# Designing an antibody Fv against Dopa 4,5-dioxygenase

The target is a bacterial Dopa 4,5-dioxygenase, or one domain of it: MEKDIIKITGFHAHVYFDPMSREAATRIREGLDTKFDVRLGRWHDQPVGPHPKAMYQVAFLPNQFDKVVPWLMLNREGLVILVHPETGNDVADHTDNSLWLGEKLELNIDFLRR

The starting Fv, numbered sequentially along each chain: VH: EVQLQQSGPELVKPGASVKMSCKASGYTFTKYSMHWVKQKPGQGLEWIGYIKPKTGLTKYNEKFKGKATLTSDKSSSTAYMELSSLTSEDSAVYYCARLQEEEYWGQGTLVTVSA VL: DIVMTQSPATLSVTPGDRVSLSCRASQSIIYNLHWYRQKSHESPRLLIKYVSSLESGIPSRFSGSGSGSDFTLSINSVEPEDVGVYYCQNVKGVVDTFGSGTKLEIK

Predicted complex (target, then binder):
């Protein structure tokens, strides 16, 4: 059964890193902020929420998707990136509705269940 | 040390415009967005929008589109907000703030709109 | 936009009391919530970021909890200097929203 994309109110990208790749994450973050209408979240040098390792969040509206995501495909420098919509269903958005660049990480989905 | 120094209080008449400033020091001005927040006397905080100084890109709370205009000057590390067509509803303290990484707030600019 | 509702509007307490302030989001913001305190005639001061992370220099009597759409700020032993208005802030999307505030005062 087809779901209507109008339910998507925005997107998050999560850029994962470790101490060795934090410099690359910094270059990606500066590129995103300079080039696109995105809202940068805080650096998380420790896991937060469902996320299994260090990352930062990037929030953007649907009209940025076709600019941000292709740029990340080409410029992620090998870093793992989760892209997911905001539909009101946190579990589905981090599972069935998610897009992974690079390897898929195991998220703590139980954190998202209320 | 990071500081956001805002311009002094303004007493203005209805229908006029006012432009206030927020001078940043202690960090690379173009690296972070500058946010603006309104607070009417005895009331809560209301997010107005931000400007990205490097590019001039702005984002506004829909309520403030047409009311507030955000600009910045990279050479002086100063962000500006102009409020137009002032009414008594615009009487408030207006804060600039850096809300990313470590958070820093200016001291506020009091705007009083009086007939 | 996500609406942030705080309760109670005013809380009158005695020094030493344990207090809890509620913040409710109109839809899930997961962990994207900050807490601020604003003392009279001062700018807001960040207390807690991302639900439970205490900002540097904030006393350990402050703590935060919650997830999804229901969040709590707790002060385990209120001191006179804690008087002020407490705001929660949604930081999930591209647009921030603040709660209406809870005024904490000493009896």
């Amino acid at each position: 059964m087809e779901k209507d994309i109008i339910k998507i109110t925005g997107f998050h990208a999560h850029v994962y890193f470790d101490p060795m790749s934090r410099e690359a994450a910094t270059r990606i973050r500066e590129g995103l902020d300079t080039k696109f209408d995105v809202r940068l979240g805080r650096w998380h040098d420790q896991p937060v929420g469902p996320h299994p390792k260090a990352m930062y969040q990037v929030a953007f509206l649907p009209n940025q998707f076709d600019k941000v995501v292709p740029w990340l495909m080409l410029n992620r420098e090998g870093l793992v990136i989760l892209v997911h919509p905001e539909t009101g269903n946190d579990v589905a958005d981090h599972t069935d509705n998610s897009l992974w660049l690079g390897e898929k990480l195991e998220l703590n989905i139980d954190f998202l269940r209320r | 040390e990071v500081q956001l120094q805002q311009s002094g209080p303004e007493l203005v008449k209805p229908g006029a415009s006012v432009k206030m400033s927020c001078k940043a020091s202690g960090y690379t001005f173009t690296k972070y967005s500058m946010h603006w927040v309104k607070q009417k006397p005895g009331q809560g905080l209301e997010w107005i929008g931000y400007i990205k100084p490097k590019t001039g890109l702005t984002k506004y709370n829909e309520k403030f589109k047409g009311k507030a205009t955000l600009t910045s000057d990279k050479s002086s590390s100063t962000a500006y907000m102009e409020l137009s067509s002032l009414t008594s509803e615009d009487s408030a303290v207006y804060y600039c703030a850096r809300l990313q990484e470590e958070e820093y707030w200016g001291q506020g600019t009091l705007v009083t709109v009086s007939a | 936009d996500i609406v942030m509702t705080q309760s109670p509007a005013t809380l009158s307490v005695t020094p030493g009391d344990r207090v809890s302030l509620s913040c409710r989001a109109s839809q899930s913001i997961i962990y994207n919530l900050h807490w601020y305190r604003q003392k009279s005639h001062e700018s807001p001061r960040l207390l807690i970021k991302y639900v439970s992370s205490l900002e540097s220099g904030i006393p350990s009597r402050f703590s935060g909890s919650g997830s999804g759409s229901d969040f709590t700020l707790s002060i385990n032993s209120v001191e006179p200097e804690d008087v002020g208005v407490y705001y929660c802030q949604n930081v999930k999307g591209v647009v921030d929203t603040f709660g209406s505030g809870t005024k904490l005062e000493i009896k």

All structures and binding effects here are predictions from computer models, not measurements.

## Round 1

Q: What does heavy-chain Gln100Asp do?

A: Predicted affinity is about the same, and the starting design remains the reference. In CDR-H3, Gln100 only grazes target Arg29 and Leu40, whereas Asp100 forms a salt bridge with Arg29. However, heavy-chain Glu101 loses its own bridge to that arginine and its backbone hydrogen bond to target Arg42. The new acid seems merely to take over its neighbor's job.

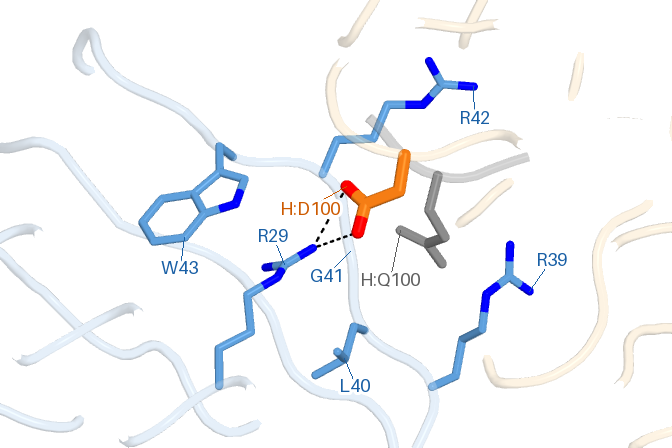
Heavy-chain Gln100Asp near target Arg29, Leu40 and Arg42, with the old side chain gray, the new one orange and target residues blue. In every panel, a dashed line is a polar contact in that particular model; only those that persist from model to model count as bonds in the text.

## Round 2

Q: How does heavy-chain Thr58Ala fare?

A: It comes out ahead in the prediction and becomes the reference. Neither residue at this CDR-H2 position touches the target steadily, and heavy-chain Glu101 loses its backbone hydrogen bond to target Arg42, so the contacts do not explain the gain. An indirect effect on the loop is possible.

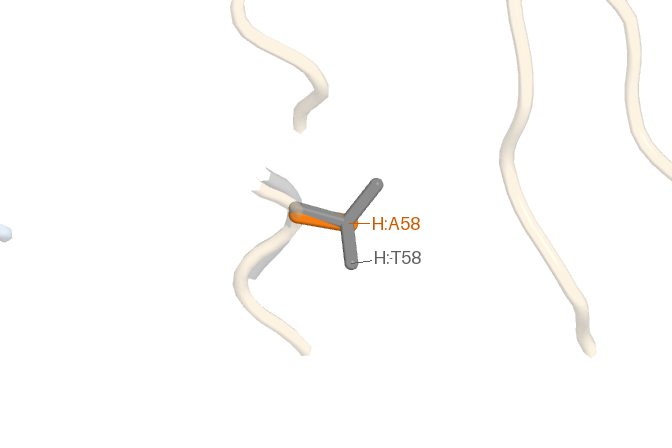
Heavy-chain Thr58Ala, with no target residue close enough to be drawn.

## Round 3

Q: What happens when heavy-chain Thr55Asn/light-chain Tyr31Trp are made together?

A: The modelled interaction gets much weaker, and both are dropped. In CDR-H2, Thr55 packs against target Thr34, while Asn55 hydrogen-bonds to that residue's backbone.

In CDR-L1, Tyr31 lies against target Val48, Gly49, Pro50, His51 and Phe111 and hydrogen-bonds to His51. Trp31 still touches Val48 and His51 but shifts toward target His44 and Met55, giving up the rest, including the hydrogen bond. Light-chain Ile30 also loses target Phe111. The larger ring may fit this surface poorly, though the two mutations' effects cannot be separated.

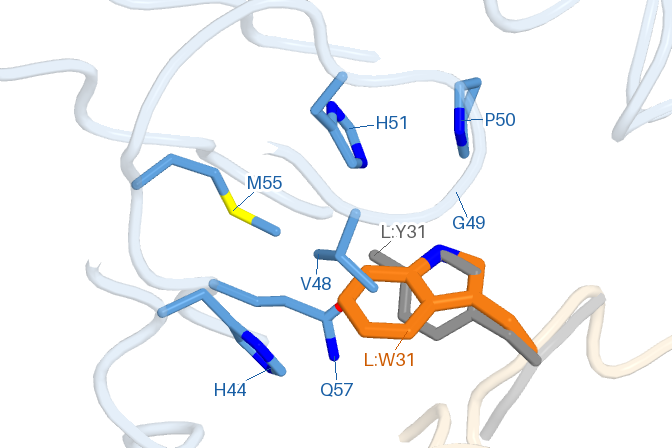
Light-chain Tyr31Trp beside target His44, Val48, Gly49, Pro50, His51 and Met55.

## Round 4

Q: What is the effect of heavy-chain Tyr50His?

A: It is computed to be unfavorable and is not kept. In the reference, this CDR-H2 tyrosine hydrogen-bonds to the backbone of target Val38 and rests against Arg39. His50 only brushes Arg39, and heavy-chain Lys59 loses its salt bridge to target Asp37. Histidine can form hydrogen bonds but is probably too short to reach here.

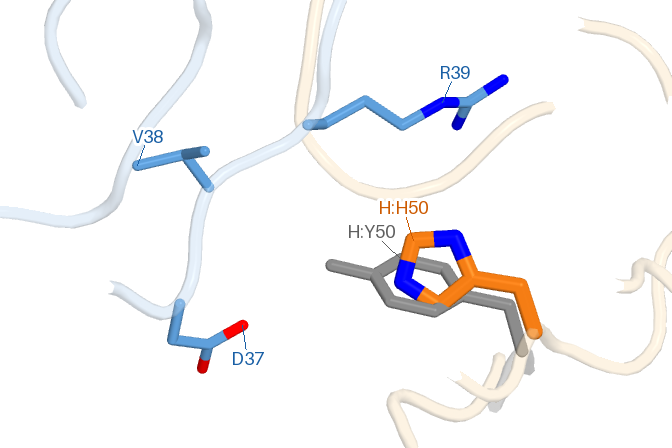
Heavy-chain Tyr50His with target Asp37, Val38 and Arg39.

## Round 5

Q: What comes of light-chain Ser53Lys/Asp96Arg?

A: The pair falls far behind in the prediction and is discarded. The variant cannot be placed reliably on the target, so its contacts are unknown. In the reference, Ser53 in CDR-L2 has no steady partner, while Asp96 in CDR-L3 forms a salt bridge with target Arg39. Swapping that attraction for two arginines facing each other is a plausible cause, but Lys53 also adds positive charge and may contribute.

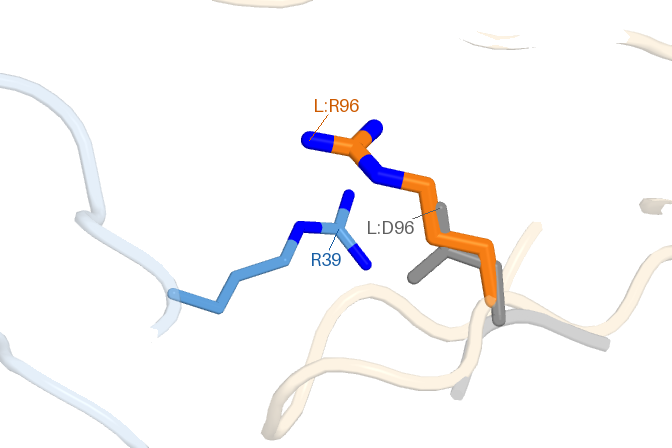
Light-chain Asp96Arg near target Arg39, with the variant laid onto the earlier design's pose.

## Round 6

Q: How does heavy-chain Lys52Trp change things?

A: Predicted affinity is far lower, so Lys52 stays. This CDR-H2 lysine hydrogen-bonds to the backbone of target Asp33, Phe36 and Val38, and it both packs and forms a salt bridge with Asp33. With tryptophan, no dependable binding pose emerges. A small charged amine suits a cluster of backbone oxygens at the end of a helix, and a bulky neutral ring probably cannot stand in for it.

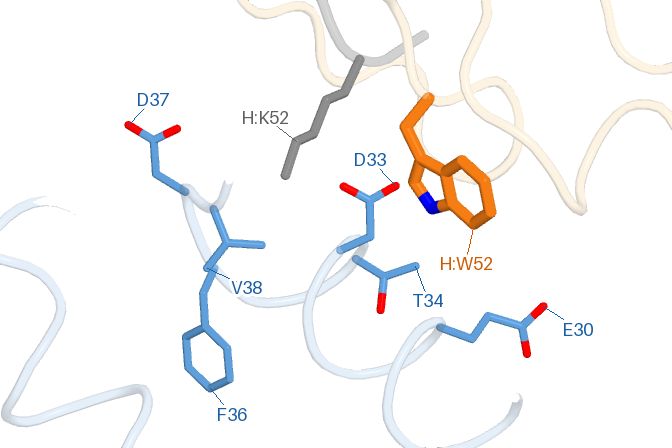
Heavy-chain Lys52Trp among target Asp33, Thr34, Phe36, Asp37 and Val38.

## Round 7

Q: What does heavy-chain Tyr50Asn do?

A: It is expected to hurt, and the reference stands. Asn50 has no steady target contact, so both the bond to target Val38 and the packing on Arg39 disappear. Light-chain Tyr31 and Asn32 gain hydrogen bonds to target Gln57, apparently without compensating. As with histidine, polarity without reach seems insufficient.

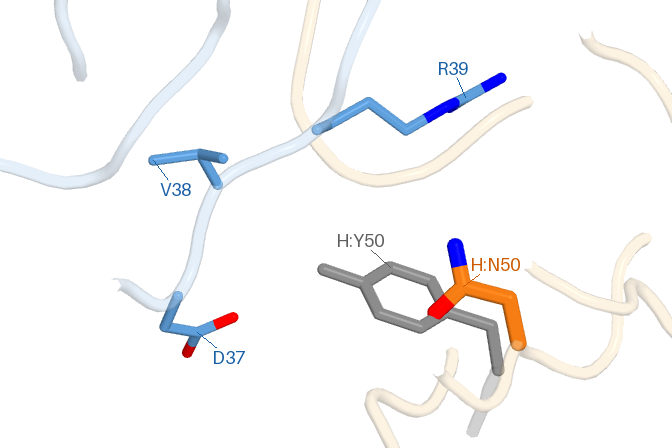
Heavy-chain Tyr50Asn with target Asp37, Val38 and Arg39.

## Round 8

Q: And heavy-chain Tyr50Met?

A: The modelled interaction gets weaker, and tyrosine is retained. Met50 makes only glancing contact with target Val38 and does not pack on Arg39. Methionine is long and flexible, but it offers neither a hydroxyl for the backbone nor a flat face for the arginine, which may account for the loss.

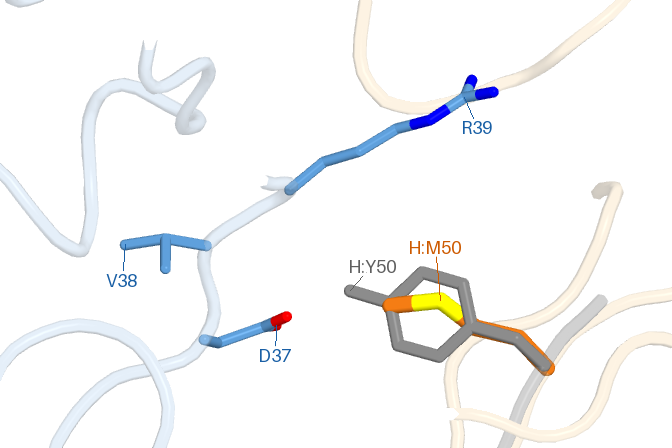
Heavy-chain Tyr50Met with target Asp37, Val38 and Arg39.

## Round 9

Q: What follows from heavy-chain His35Trp?

A: The prediction hardly moves, so the mutation is not adopted. His35 in CDR-H1 scarcely reaches target Arg39, whereas Trp35 packs against it. Other contacts appear, including hydrogen bonds from the light-chain Gly93 backbone to target Arg39 and from light-chain Asn32 to target Gln57. Heavy-chain Lys59, however, loses its salt bridge to target Asp37, and the gains and loss may cancel.

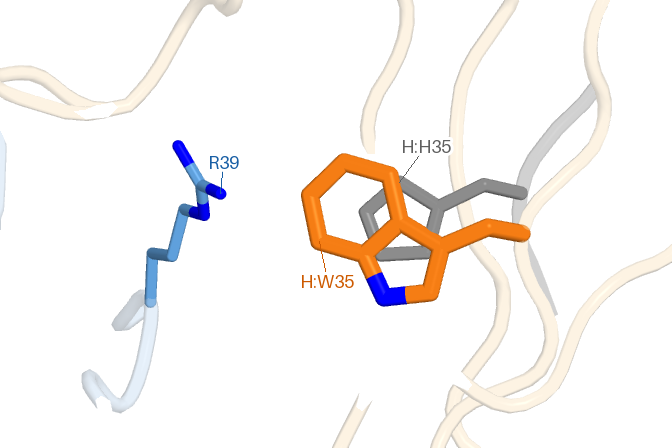
Heavy-chain His35Trp beside target Arg39.

## Round 10

Q: How does heavy-chain Tyr50Phe compare with the reference?

A: It comes out behind in the prediction and is set aside. Phe50 still packs on target Arg39 but cannot hydrogen-bond to the Val38 backbone. Since only the hydroxyl is removed, this suggests that the ring alone is not enough. Histidine, asparagine and methionine all miss the same bond.

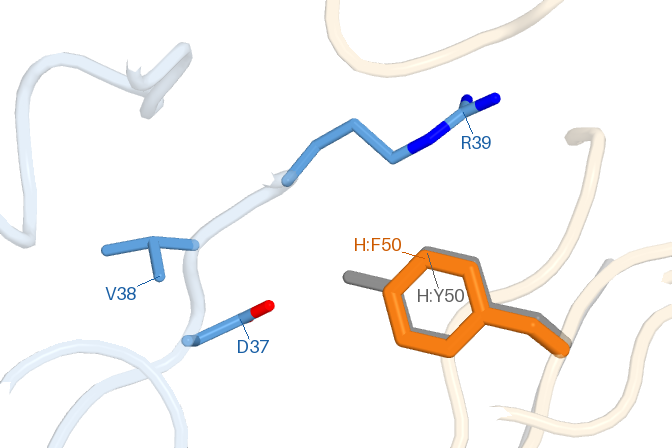
Heavy-chain Tyr50Phe with target Asp37, Val38 and Arg39.

## Round 11

Q: What about heavy-chain Ser33Pro/light-chain Ile30Thr?

A: Predicted affinity is essentially unchanged, and neither is carried forward. Position 33 in CDR-H1 has no steady target contact as serine or proline. In CDR-L1, Ile30 packs against target Asp90, Phe111 and Leu112, while the smaller, more polar Thr30 keeps only Asp90. Heavy-chain Tyr50 also loses its bond to target Val38. The contacts do not explain why these losses are tolerated, and one mutation could be masking the other.

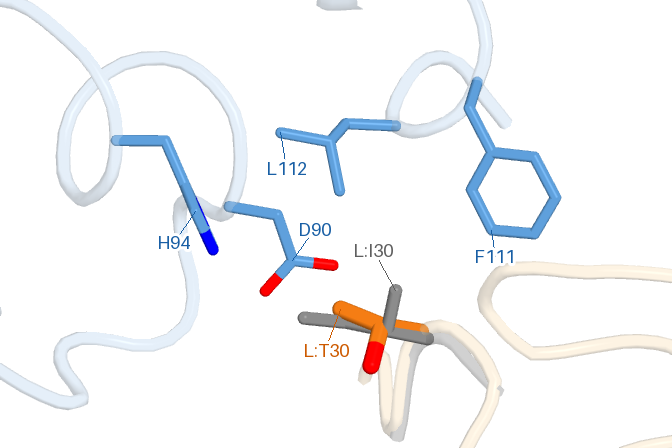
Light-chain Ile30Thr near target Asp90, His94, Phe111 and Leu112.

## Round 12

Q: What is the result of light-chain Asp96Glu?

A: It is computed to be unfavorable, so Asp96 remains. Glu96 preserves the salt bridge to target Arg39 and adds packing against it, but on the other chain, heavy-chain Thr55 loses contact with target Thr34. The longer acid may nudge the Fv out of position. Charge alone does not appear to satisfy this site.

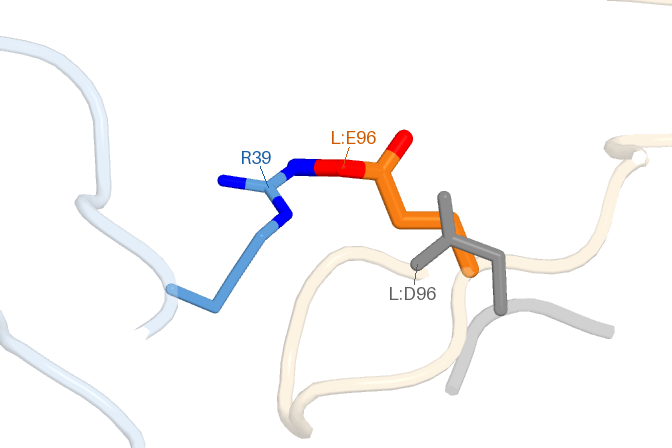
Light-chain Asp96Glu beside target Arg39.

## Round 13

Q: How does light-chain Ser52Asn/Ser53Glu fare?

A: The pair is expected to help, and it becomes the new reference. Neither CDR-L2 serine touches the target steadily. Asn52 does not either, and Glu53 only skims target Val48, so direct contacts explain little. A negative charge near target Arg42, which sits close to the like-charged light-chain Lys49, might improve the electrostatics. Glu53 forms no salt bridge, though, and neither mutation is tested alone.

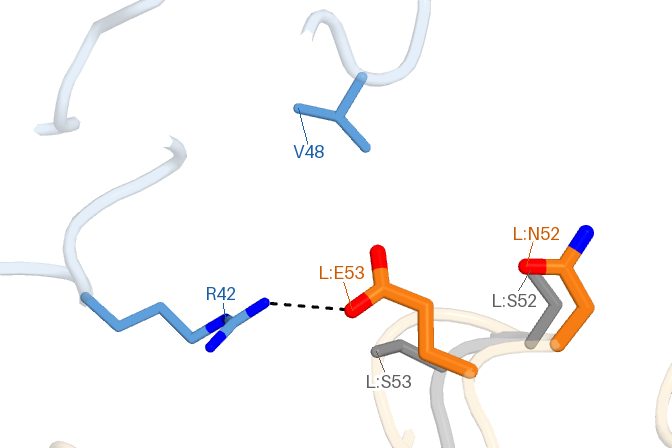
Light-chain Ser52Asn/Ser53Glu near target Arg42 and Val48.

## Round 14

Q: What does light-chain Lys92His do?

A: The modelled interaction gets stronger, and this variant takes over as the reference. Both residues at this CDR-L3 position pack on target His12 and use their backbone to hydrogen-bond to target His12 and Gln57. Histidine gives up lysine's salt bridge to target Asp90 but packs against target Glu86 and hydrogen-bonds to it. Light-chain Asn32 also gains a bond to target Gln57. A compact polar ring may fit here better than a long, flexible cation.

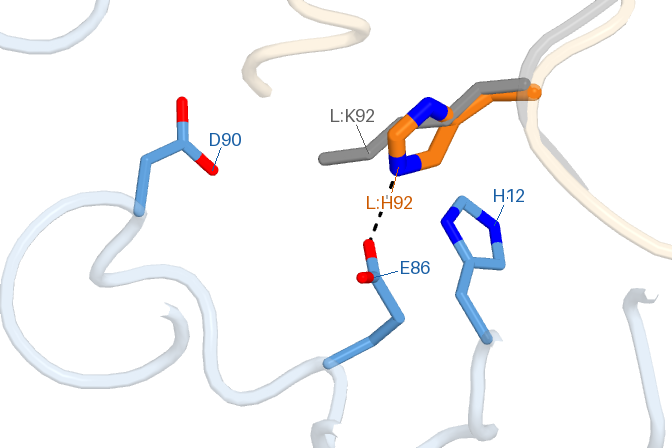
Light-chain Lys92His among target His12, Glu86 and Asp90.

## Round 15

Q: What happens with light-chain Val91Pro?

A: Predicted affinity is lower, and valine is kept. Val91 in CDR-L3 only brushes target Gln57, and Pro91 is similarly marginal against target Arg39 and Gln57. Farther along the loop, light-chain Val94 loses its backbone hydrogen bond to target Arg39. Proline restricts the backbone, so it may distort a loop that binds partly through its main chain.

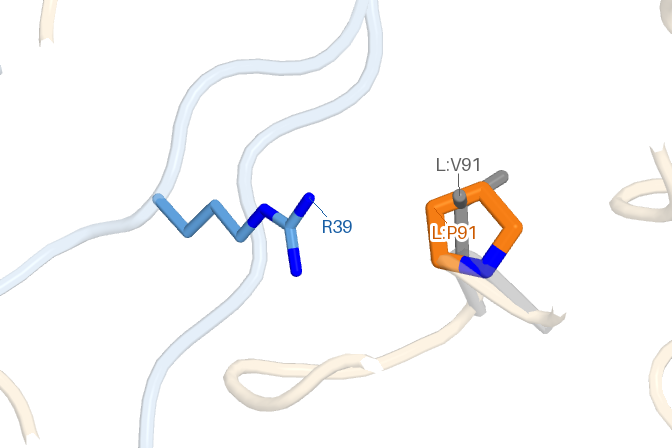
Light-chain Val91Pro near target Arg39.

## The best design

The best design carries heavy-chain Thr58Ala and light-chain Ser52Asn/Ser53Glu/Lys92His. It comes out far ahead of the start in the prediction, with a confidently modelled interface.

Its sequence: VH: EVQLQQSGPELVKPGASVKMSCKASGYTFTKYSMHWVKQKPGQGLEWIGYIKPKTGLAKYNEKFKGKATLTSDKSSSTAYMELSSLTSEDSAVYYCARLQEEEYWGQGTLVTVSA VL: DIVMTQSPATLSVTPGDRVSLSCRASQSIIYNLHWYRQKSHESPRLLIKYVNELESGIPSRFSGSGSGSDFTLSINSVEPEDVGVYYCQNVHGVVDTFGSGTKLEIK

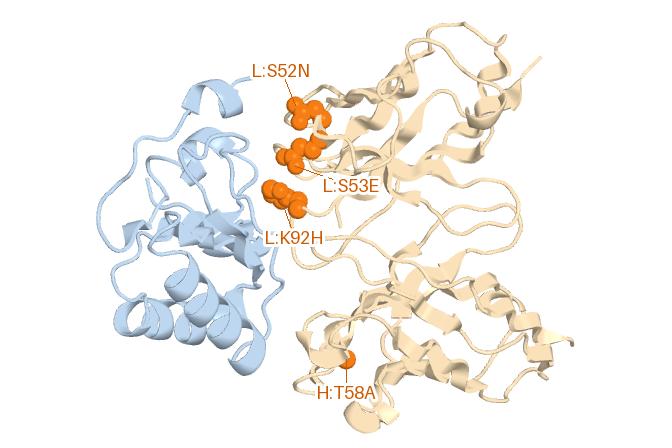
The whole final complex, with the target pale blue, the binder pale orange and the side chains that differ from the start as orange spheres.

## What this target wants

On the heavy chain, the predictions favor a CDR-H2 that grips the target from Asp33 to Arg39. Lys52 supplies an amine for Asp33 and the nearby backbone, Tyr50 offers a hydroxyl to Val38 and a ring to Arg39, and Lys59 pairs with Asp37. Alanine is preferred to threonine at heavy-chain position 58, for unclear reasons.

The target's arginines are met by acids: heavy-chain Glu101 at Arg29, heavy-chain Glu103 at Arg42, and the short light-chain Asp96 at Arg39. Elsewhere on the light chain, the models favor His92 against target His12 and Glu86, and Asn52 with Glu53 as a pair. They also retain light-chain Tyr31 along target Val48 to His51, and light-chain Val94 against target Arg39 and Ala59 to Leu61.

The predictions argue against tryptophan at heavy-chain position 52, any of the tested replacements for heavy-chain Tyr50, and glutamate at position 96 or proline at position 91 of the light chain. Heavy-chain Thr55Asn/light-chain Tyr31Trp and light-chain Ser53Lys/Asp96Arg are strongly disfavored as pairs. A new contact that comes at the cost of an existing one may bring no predicted gain.